# Reviewing a minibinder against a PA2169 family four-helix-bundle protein

This site asks a binder to cover exposed leucine and methionine side chains while accommodating the arginines, lysine and acidic residues around them. Burying nonpolar surface is generally favorable, but taking water away from a charged group carries a cost unless the binder offers it a partner.

The target is a PA2169 family four-helix-bundle protein from an Anaerolineales bacterium, and the sequence may represent one domain of it. All complexes described here are modeled, and the binding outcomes drawn from them are predictions, not measurements.

Target sequence: MYKELESRYNDKLSDSDIVETLNELITICLDGVAGYEMAAEAADRERSRVMFQAYAGQRRVFAEQLSAFVSQHGGKPARNEHIAGELHQAWLGLRAALSGGDYAILAECARGDSYAVAKYHEALEAELPEDIHEIVQEQYSEISQAQAKMNDLATLAS

Starting minibinder, 87 residues: DLEEKLLEAIEQLDTGNPEKIEKIKDAVREKVSTVPQKKVELVIKYLEAYNSSDDYNDDDSLNYVYVLLEQAFDIDLEEVFADEDDD

Predicted structure:
Amino acid sequence: MYKELESRYNDKLSDSDIVETLNELITICLDGVAGYEMAAEAADRERSRVMFQAYAGQRRVFAEQLSAFVSQHGGKPARNEHIAGELHQAWLGLRAALSGGDYAILAECARGDSYAVAKYHEALEAELPEDIHEIVQEQYSEISQAQAKMNDLATLAS
Amino acid sequence: DLEEKLLEAIEQLDTGNPEKIEKIKDAVREKVSTVPQKKVELVIKYLEAYNSSDDYNDDDSLNYVYVLLEQAFDIDLEEVFADEDDD
Repeated sequence: MYKELESRYNDKLSDSDIVETLNELITICLDGVAGYEMAAEAADRERSRVMFQAYAGQRRVFAEQLSAFVSQHGGKPARNEHIAGELHQAWLGLRAALSGGDYAILAECARGDSYAVAKYHEALEAELPEDIHEIVQEQYSEISQAQAKMNDLATLAS
Repeated sequence: DLEEKLLEAIEQLDTGNPEKIEKIKDAVREKVSTVPQKKVELVIKYLEAYNSSDDYNDDDSLNYVYVLLEQAFDIDLEEVFADEDDD
């Protein structure tokens, strides 16, 4: 009974939970920066390099936006010093694809962004504060568009 | 006619430079017969969507369109645009 009342009052995320959720997204964004920077270095065409660098820049901005919220909630923003198992697999795929040509690179960018889309979707299911939720929702939409574009380009390259 | 639809969709692009449109059309025209019909249809669908929403898009969207054309038709638009205006 008393525990049930506490559970209802504690359904919202604590500062610790907010920090943990956002740091997972920050790590994903920083992996995206590195992934798109590698794709840009491997690209033969200038317009493709510009596109990949633009996506790397986008992810850097996203990480900075989330880092501000982490600091506001008493946490330390993640640095890209650790590779989680799922993120490690995405990175391995892209490095292998860099020698495989445009299709392989684009397909791995699409796959990496699919992981990001899934993680953002999970974060949006949490009861994030309204201001954080709005930013995460906007970032989710932008990453979903990037994922769709990488998929389309990979299809055209195959 | 699928080639005709493709060239019409390219014609609608707002590049700010009509000479770029003609250069793109020429480069694509040389390649279209070598590209599977399904891929050409996908390009047309995307170009028509971009053209219908072009008032709400920026230069990043146009750059993506160029990358899409390069991937579909195996052309290098930097080289295509680098030709002097004696064409």

In the starting model, binder helices 3 and 4 gather around target Leu156. Helix 4 also lies against target Met51, Lys149 and Leu153. Together with the following loop and helix 5, it meets target Arg45 and Arg47. Each variant makes one substitution in the best design so far.

## The binder loop beside target Arg45

Ile75Gln is predicted to be harmful. Binder Ile75 hydrogen-bonds to target Arg45 through its backbone, and with glutamine the binder has no reliable placement on the target. Glutamine offers the same backbone groups, so the isoleucine side chain may matter for holding the loop in shape.

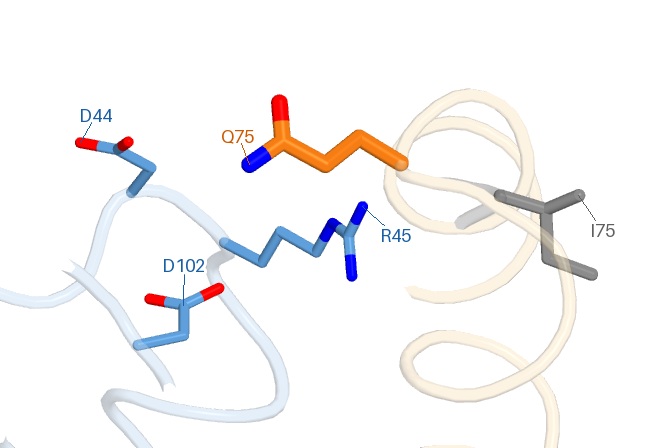
Ile75Gln laid onto the earlier pose, with the old side chain in gray, the new one in orange, and target Asp44, Arg45 and Asp102 in blue. Dashes in these pictures mark polar contacts in a single prediction; only those that persist from model to model count as bonds in the text.

Asp76Asn also gives a predicted loss. Binder Asp76 only grazes target Arg45, yet the neutral amide leaves the binding arrangement uncertain. The negative charge may help at a distance beside this arginine-bearing patch.

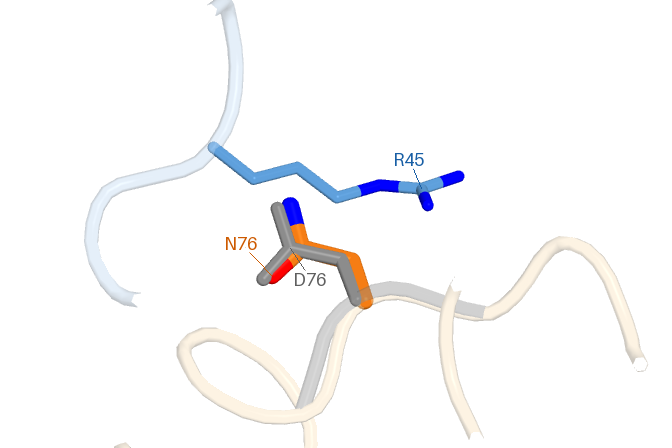
Asp76Asn overlaid on the earlier pose, beside target Arg45.

## Binder helices 3 and 4 across the site

Lys39His brings a predicted loss. Binder Lys39 rests against target Leu156 and hydrogen-bonds to the backbone of Leu156 and Ser158, whereas the histidine variant cannot be placed with confidence. A long, flexible amine plausibly reaches the free carbonyls at a helix end better than a short, mostly neutral ring.

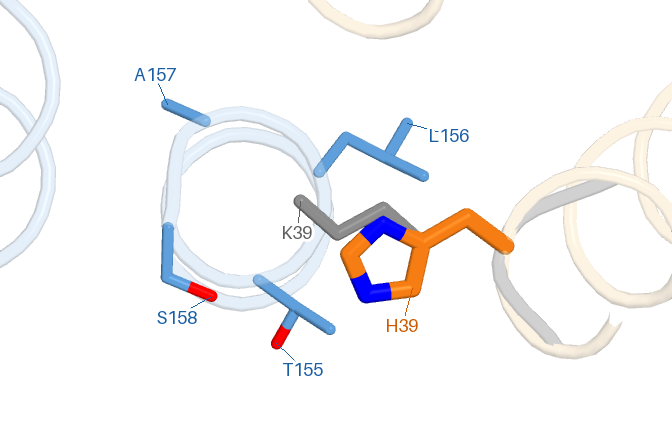
Lys39His on the earlier pose, with target Thr155 through Ser158.

Tyr64Asp is predicted to be harmful. Binder Tyr64 lies across target Lys149 and Leu153 and hydrogen-bonds to the Lys149 backbone. No dependable complex emerges with aspartate, which probably covers too little surface and puts a charge beside a leucine.

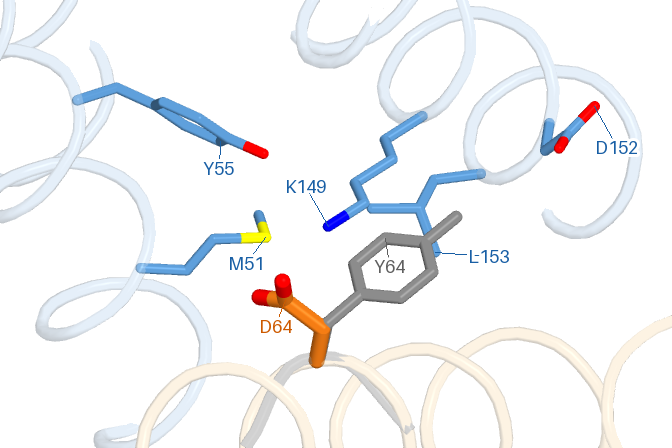
Tyr64Asp on the earlier pose, near target Met51, Lys149 and Leu153.

For Glu70Arg, the prediction is again a loss. Binder Glu70 contacts target Arg45 and Arg47, making a backbone hydrogen bond to the former and a salt bridge to the latter. The variant has no well-defined binding mode, consistent with repulsion between the new arginine and those of the target.

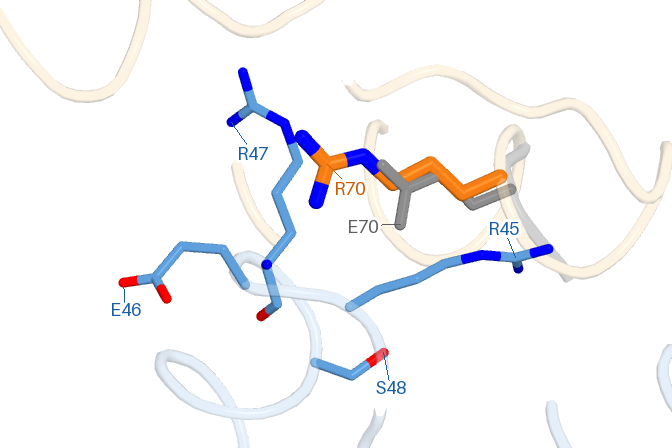
Glu70Arg on the earlier pose, facing target Arg45 through Ser48.

Leu68Val produces a large predicted gain and becomes the best design so far. Both side chains sit against target Leu156. Elsewhere, binder Gln71 gains contact with target Asp102, while binder Glu70 loses its salt bridge to target Arg47 and binder Lys20 approaches that like-charged arginine. These mixed changes do not explain the size of the gain. One possibility is that the smaller side chain lets the helices settle more comfortably around Leu156.

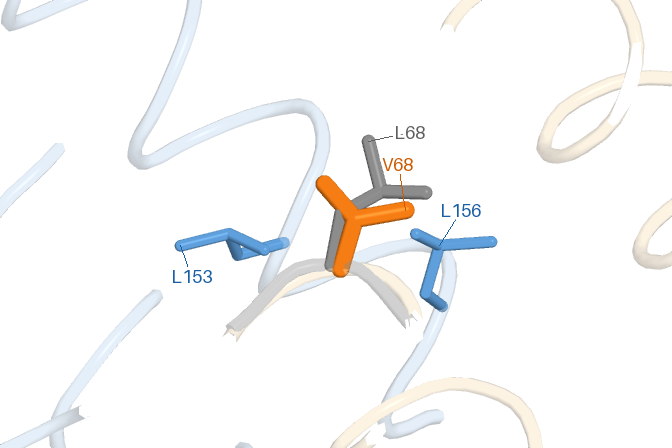
Leu68Val beside target Leu153 and Leu156.

## Binder helices 4 and 5, from the leucines to target Arg47

Glu78Phe, made with Val68 in place, is predicted to be very harmful. Binder Glu78 touches target Glu46 and forms a salt bridge with target Arg47; phenylalanine keeps only the Glu46 contact. Binder Tyr46 also loses its hydrogen bond and packing with target Asp152, although binder Tyr64 regains a hydrogen bond to the target Lys149 backbone. The missing charge pair is a likely cause, with effects that seem to spread across the interface.

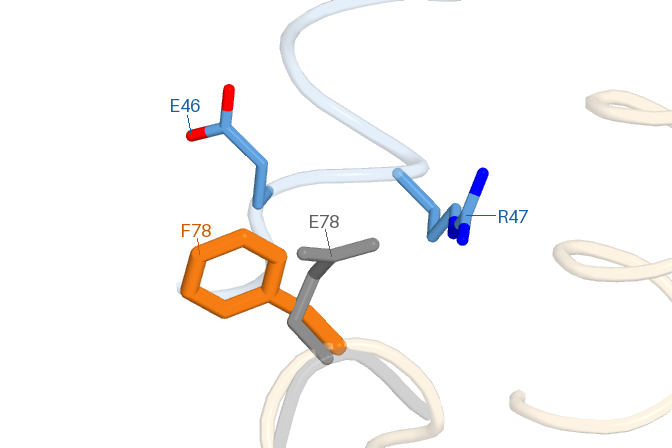
Glu78Phe with target Glu46 and Arg47.

Val68Thr carries a large predicted loss. Threonine has nearly the shape of valine and still contacts target Leu156, but replaces a methyl group with a hydroxyl. The comparison suggests that polarity is the problem, since a leucine side chain cannot replace the hydrogen bonds that a hydroxyl makes with water.

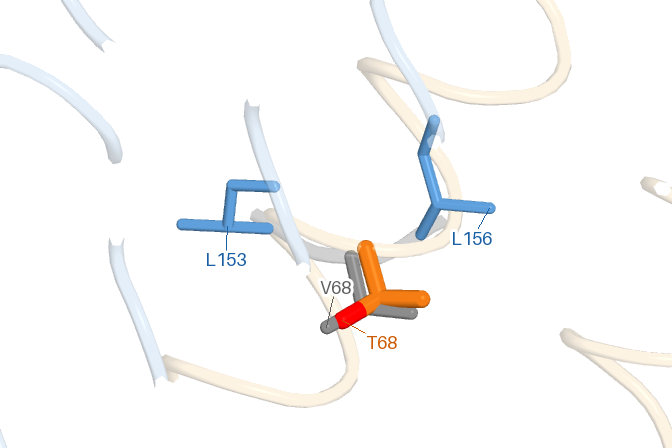
Val68Thr next to target Leu153 and Leu156.

Tyr64Met is predicted to be strongly harmful. The binder tyrosine rests on target Lys149 and Leu153, while methionine only brushes these residues and target Met51. Taken with the aspartate result, this suggests that the position needs the breadth and rigidity of a ring, and that hydrophobicity alone is insufficient.

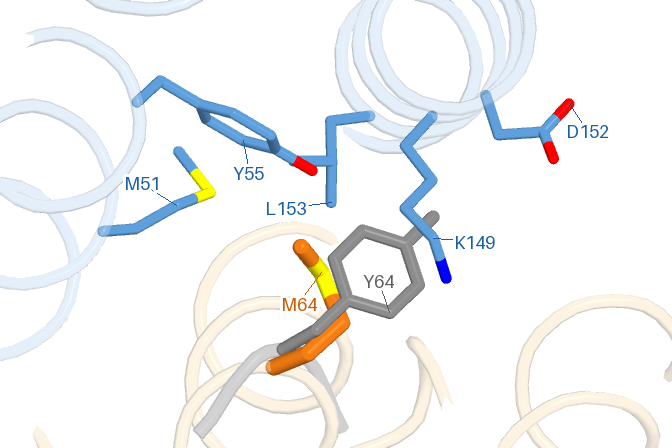
Tyr64Met among target Met51, Tyr55, Lys149, Asp152 and Leu153.

A large predicted loss follows Asp60Glu. Either acid makes only marginal contact with target Ala54, and binder Lys20 moves away from target Arg47, which should not hurt. The contacts leave this result unexplained.

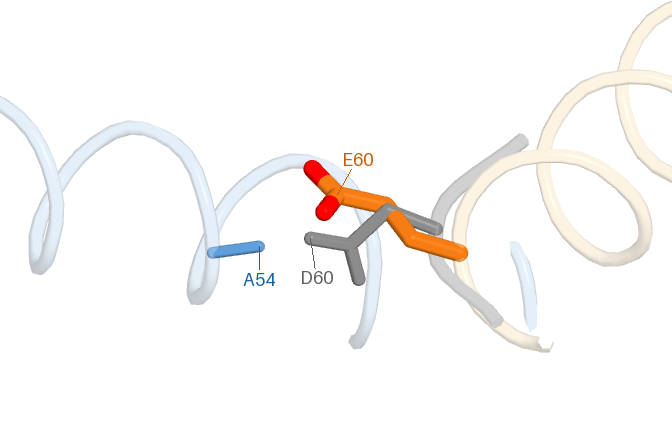
Asp60Glu near target Ala54.

Glu78Met likewise gives a large predicted loss. Methionine lies against target Glu46 and Arg47 but cannot make the glutamate's salt bridge. As with phenylalanine, binder Tyr46 parts from target Asp152, and new contacts from binder Tyr64 and Gln71 do not make up the difference. The failure of two differently shaped nonpolar residues points to a need for negative charge here.

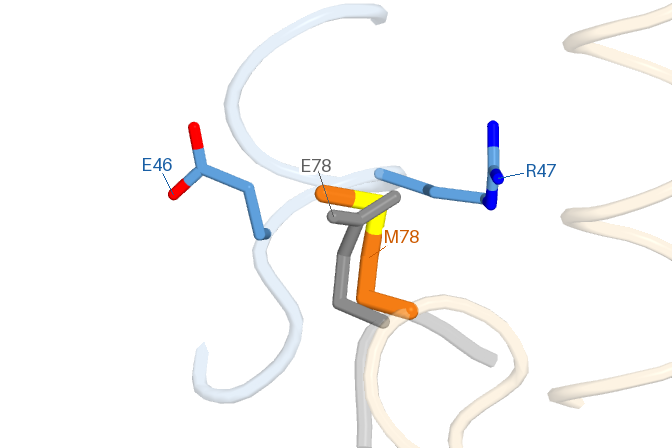
Glu78Met with target Glu46 and Arg47.

## Around target Asp152 and Leu156

Tyr46Glu is predicted to be helpful, and it joins Val68 in the best design so far. Binder Tyr46 hydrogen-bonds to target Asp152 and packs against it. Glutamate keeps the packing but puts like charges close together, which in isolation looks unfavorable.

The benefit may come from its neighbors. Binder Lys45 now forms a salt bridge with target Asp152, binder Leu42 extends onto target Asp152 and Thr155, and binder Lys20 no longer sits close to target Arg47. These changes apparently outweigh both the repulsion and the lost contacts of binder Gln71 with target Leu106 and binder Glu78 with target Glu46.

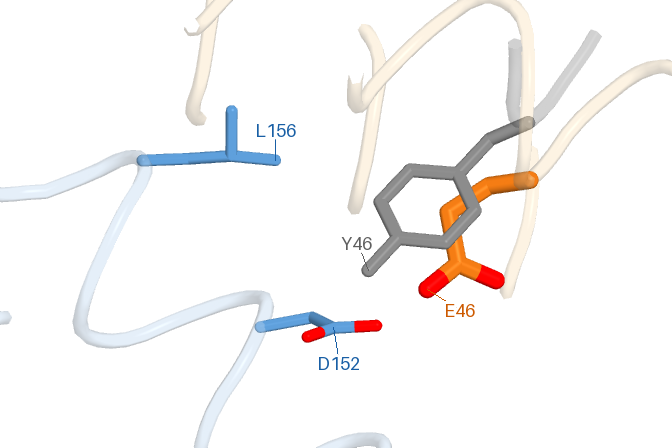
Binder Tyr46Glu beside target Asp152 and Leu156.

Val68Phe results in a predicted loss. In this background the binder valine touches target Leu153 and Leu156, and phenylalanine additionally reaches target Lys149 and Asp152. Binder Glu46 gains a salt bridge to Lys149, but binder Lys45 loses its bridge to Asp152, and binder Tyr64 trades target Leu153 for Tyr55. The ring appears to win contacts by displacing its neighbors. Alongside leucine and threonine, it suggests a space best suited to a small nonpolar group.

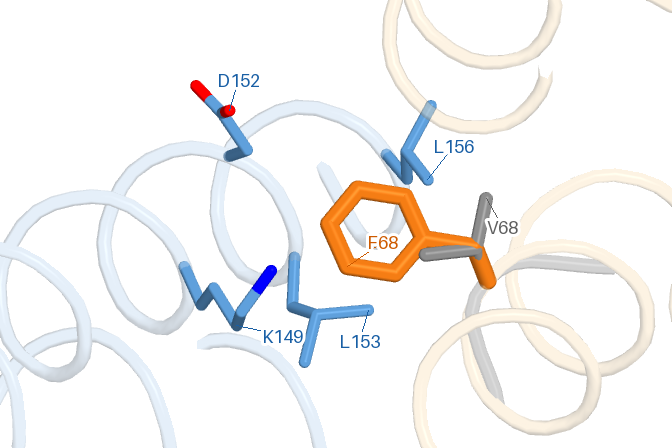
Val68Phe with target Lys149, Asp152, Leu153 and Leu156.

## The charged edges of the site

Glu70Asp is predicted to be harmless but offers no clear gain, so glutamate stays. The shorter acid keeps contact with target Arg45 while giving up both packing and the salt bridge with target Arg47. That particular bridge therefore seems dispensable, at least while a negative charge remains nearby.

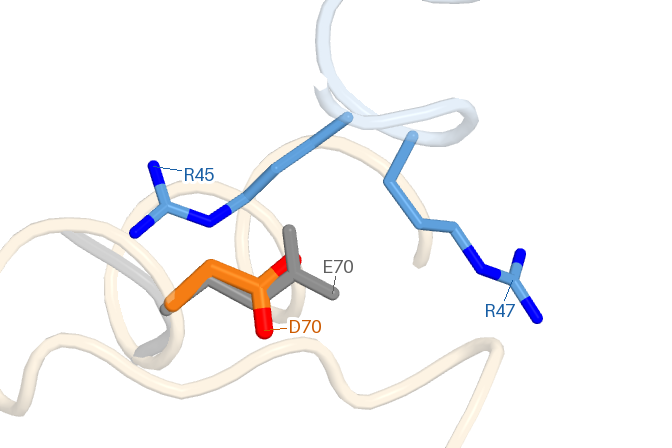
Glu70Asp beside target Arg45 and Arg47.

Leu42Tyr yields neither a predicted gain nor a loss and is not carried forward. Binder Leu42 contacts target Asp152, Thr155 and Leu156; tyrosine gives up Thr155 and adds a hydrogen bond to Asp152. Binder Val43 loses its contact with Leu156, and the salt bridges of binder Lys45 and Glu70 disappear, while binder Glu70 and Asp76 gain interactions with target Arg45. These exchanges may roughly cancel.

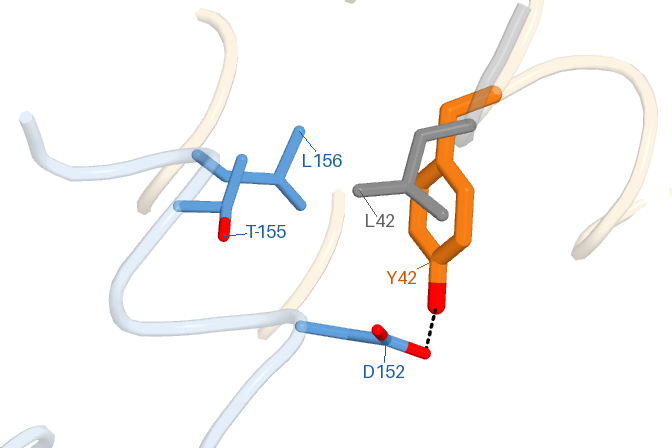
Leu42Tyr against target Asp152, Thr155 and Leu156.

Lys45His is predicted to be neutral, and lysine is retained. The salt bridge to target Asp152 disappears, histidine makes no lasting contact in its place, and binder Asn63 leaves target Val50. This argues against the Lys45 bridge being the sole source of the Tyr46Glu gain.

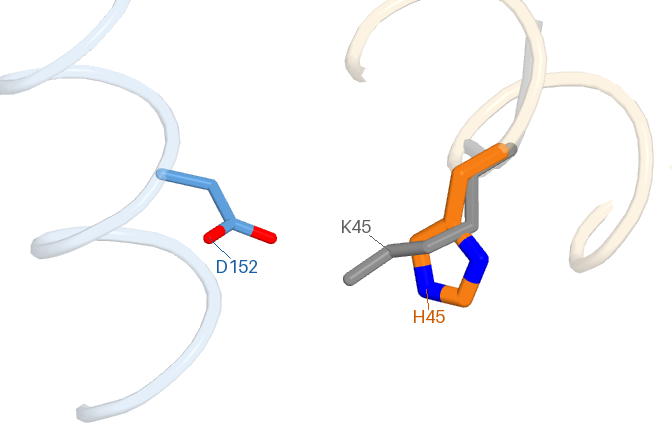
Binder Lys45His near target Asp152.

Glu70Phe incurs a large predicted loss. Binder Glu70 lies against target Arg45 and Arg47 and pairs with the charge of Arg47, whereas the phenylalanine variant yields no trustworthy complex. With aspartate tolerated and arginine harmful, the simplest inference is that this position favors an acid.

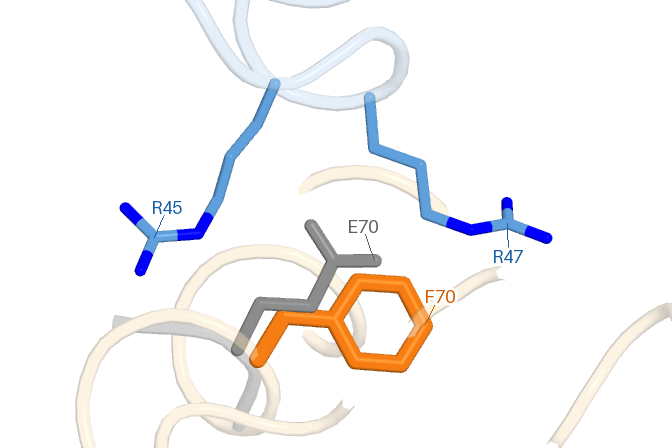
Glu70Phe laid onto the earlier pose, with target Arg45 and Arg47.

## The interface as a whole

The overall best design combines Leu68Val and Tyr46Glu. It shows a large predicted gain over the start, and its interface is modeled with confidence.

Final sequence: DLEEKLLEAIEQLDTGNPEKIEKIKDAVREKVSTVPQKKVELVIKELEAYNSSDDYNDDDSLNYVYVVLEQAFDIDLEEVFADEDDD

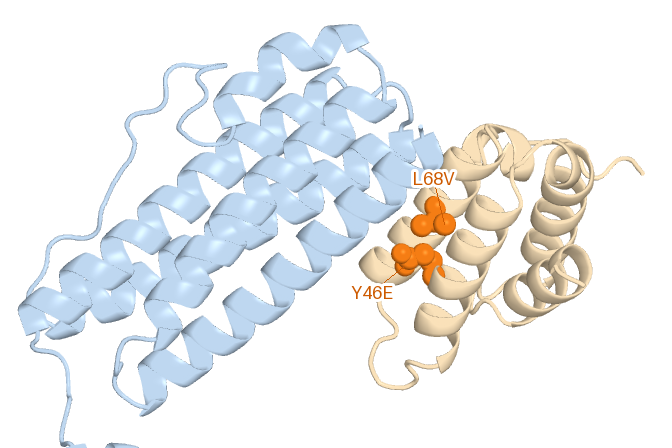
The final complex, with the target in pale blue, the binder in pale orange, and the Leu68Val and Tyr46Glu side chains as orange spheres.

The predictions favor a closely fitted nonpolar center over target Leu153 and Leu156, supplied by binder Leu42, Val43, Tyr64, Val67, Val68 and Ala72. Position 68 does best with a small hydrophobic side chain, and position 64 with its aromatic tyrosine. Position 42 accepts leucine or tyrosine, while positions 43, 67 and 72 are untested.

Around that center, the predictions favor acids at binder positions 70 and 78, facing the target arginines, and lysine at position 39, reaching the end of the target helix. Near target Asp152, glutamate is preferred to tyrosine at binder position 46, possibly for indirect reasons, and position 45 tolerates histidine.

The changes to avoid, on these predictions, are extra bulk or polarity at binder position 68, removal of the ring at 64, and removal of the negative charge at 70 or 78. Binder Asp60, Ile75 and Asp76 are also worth keeping, since the substitution tried at each is predicted to be harmful even though their side chains make little contact with the target.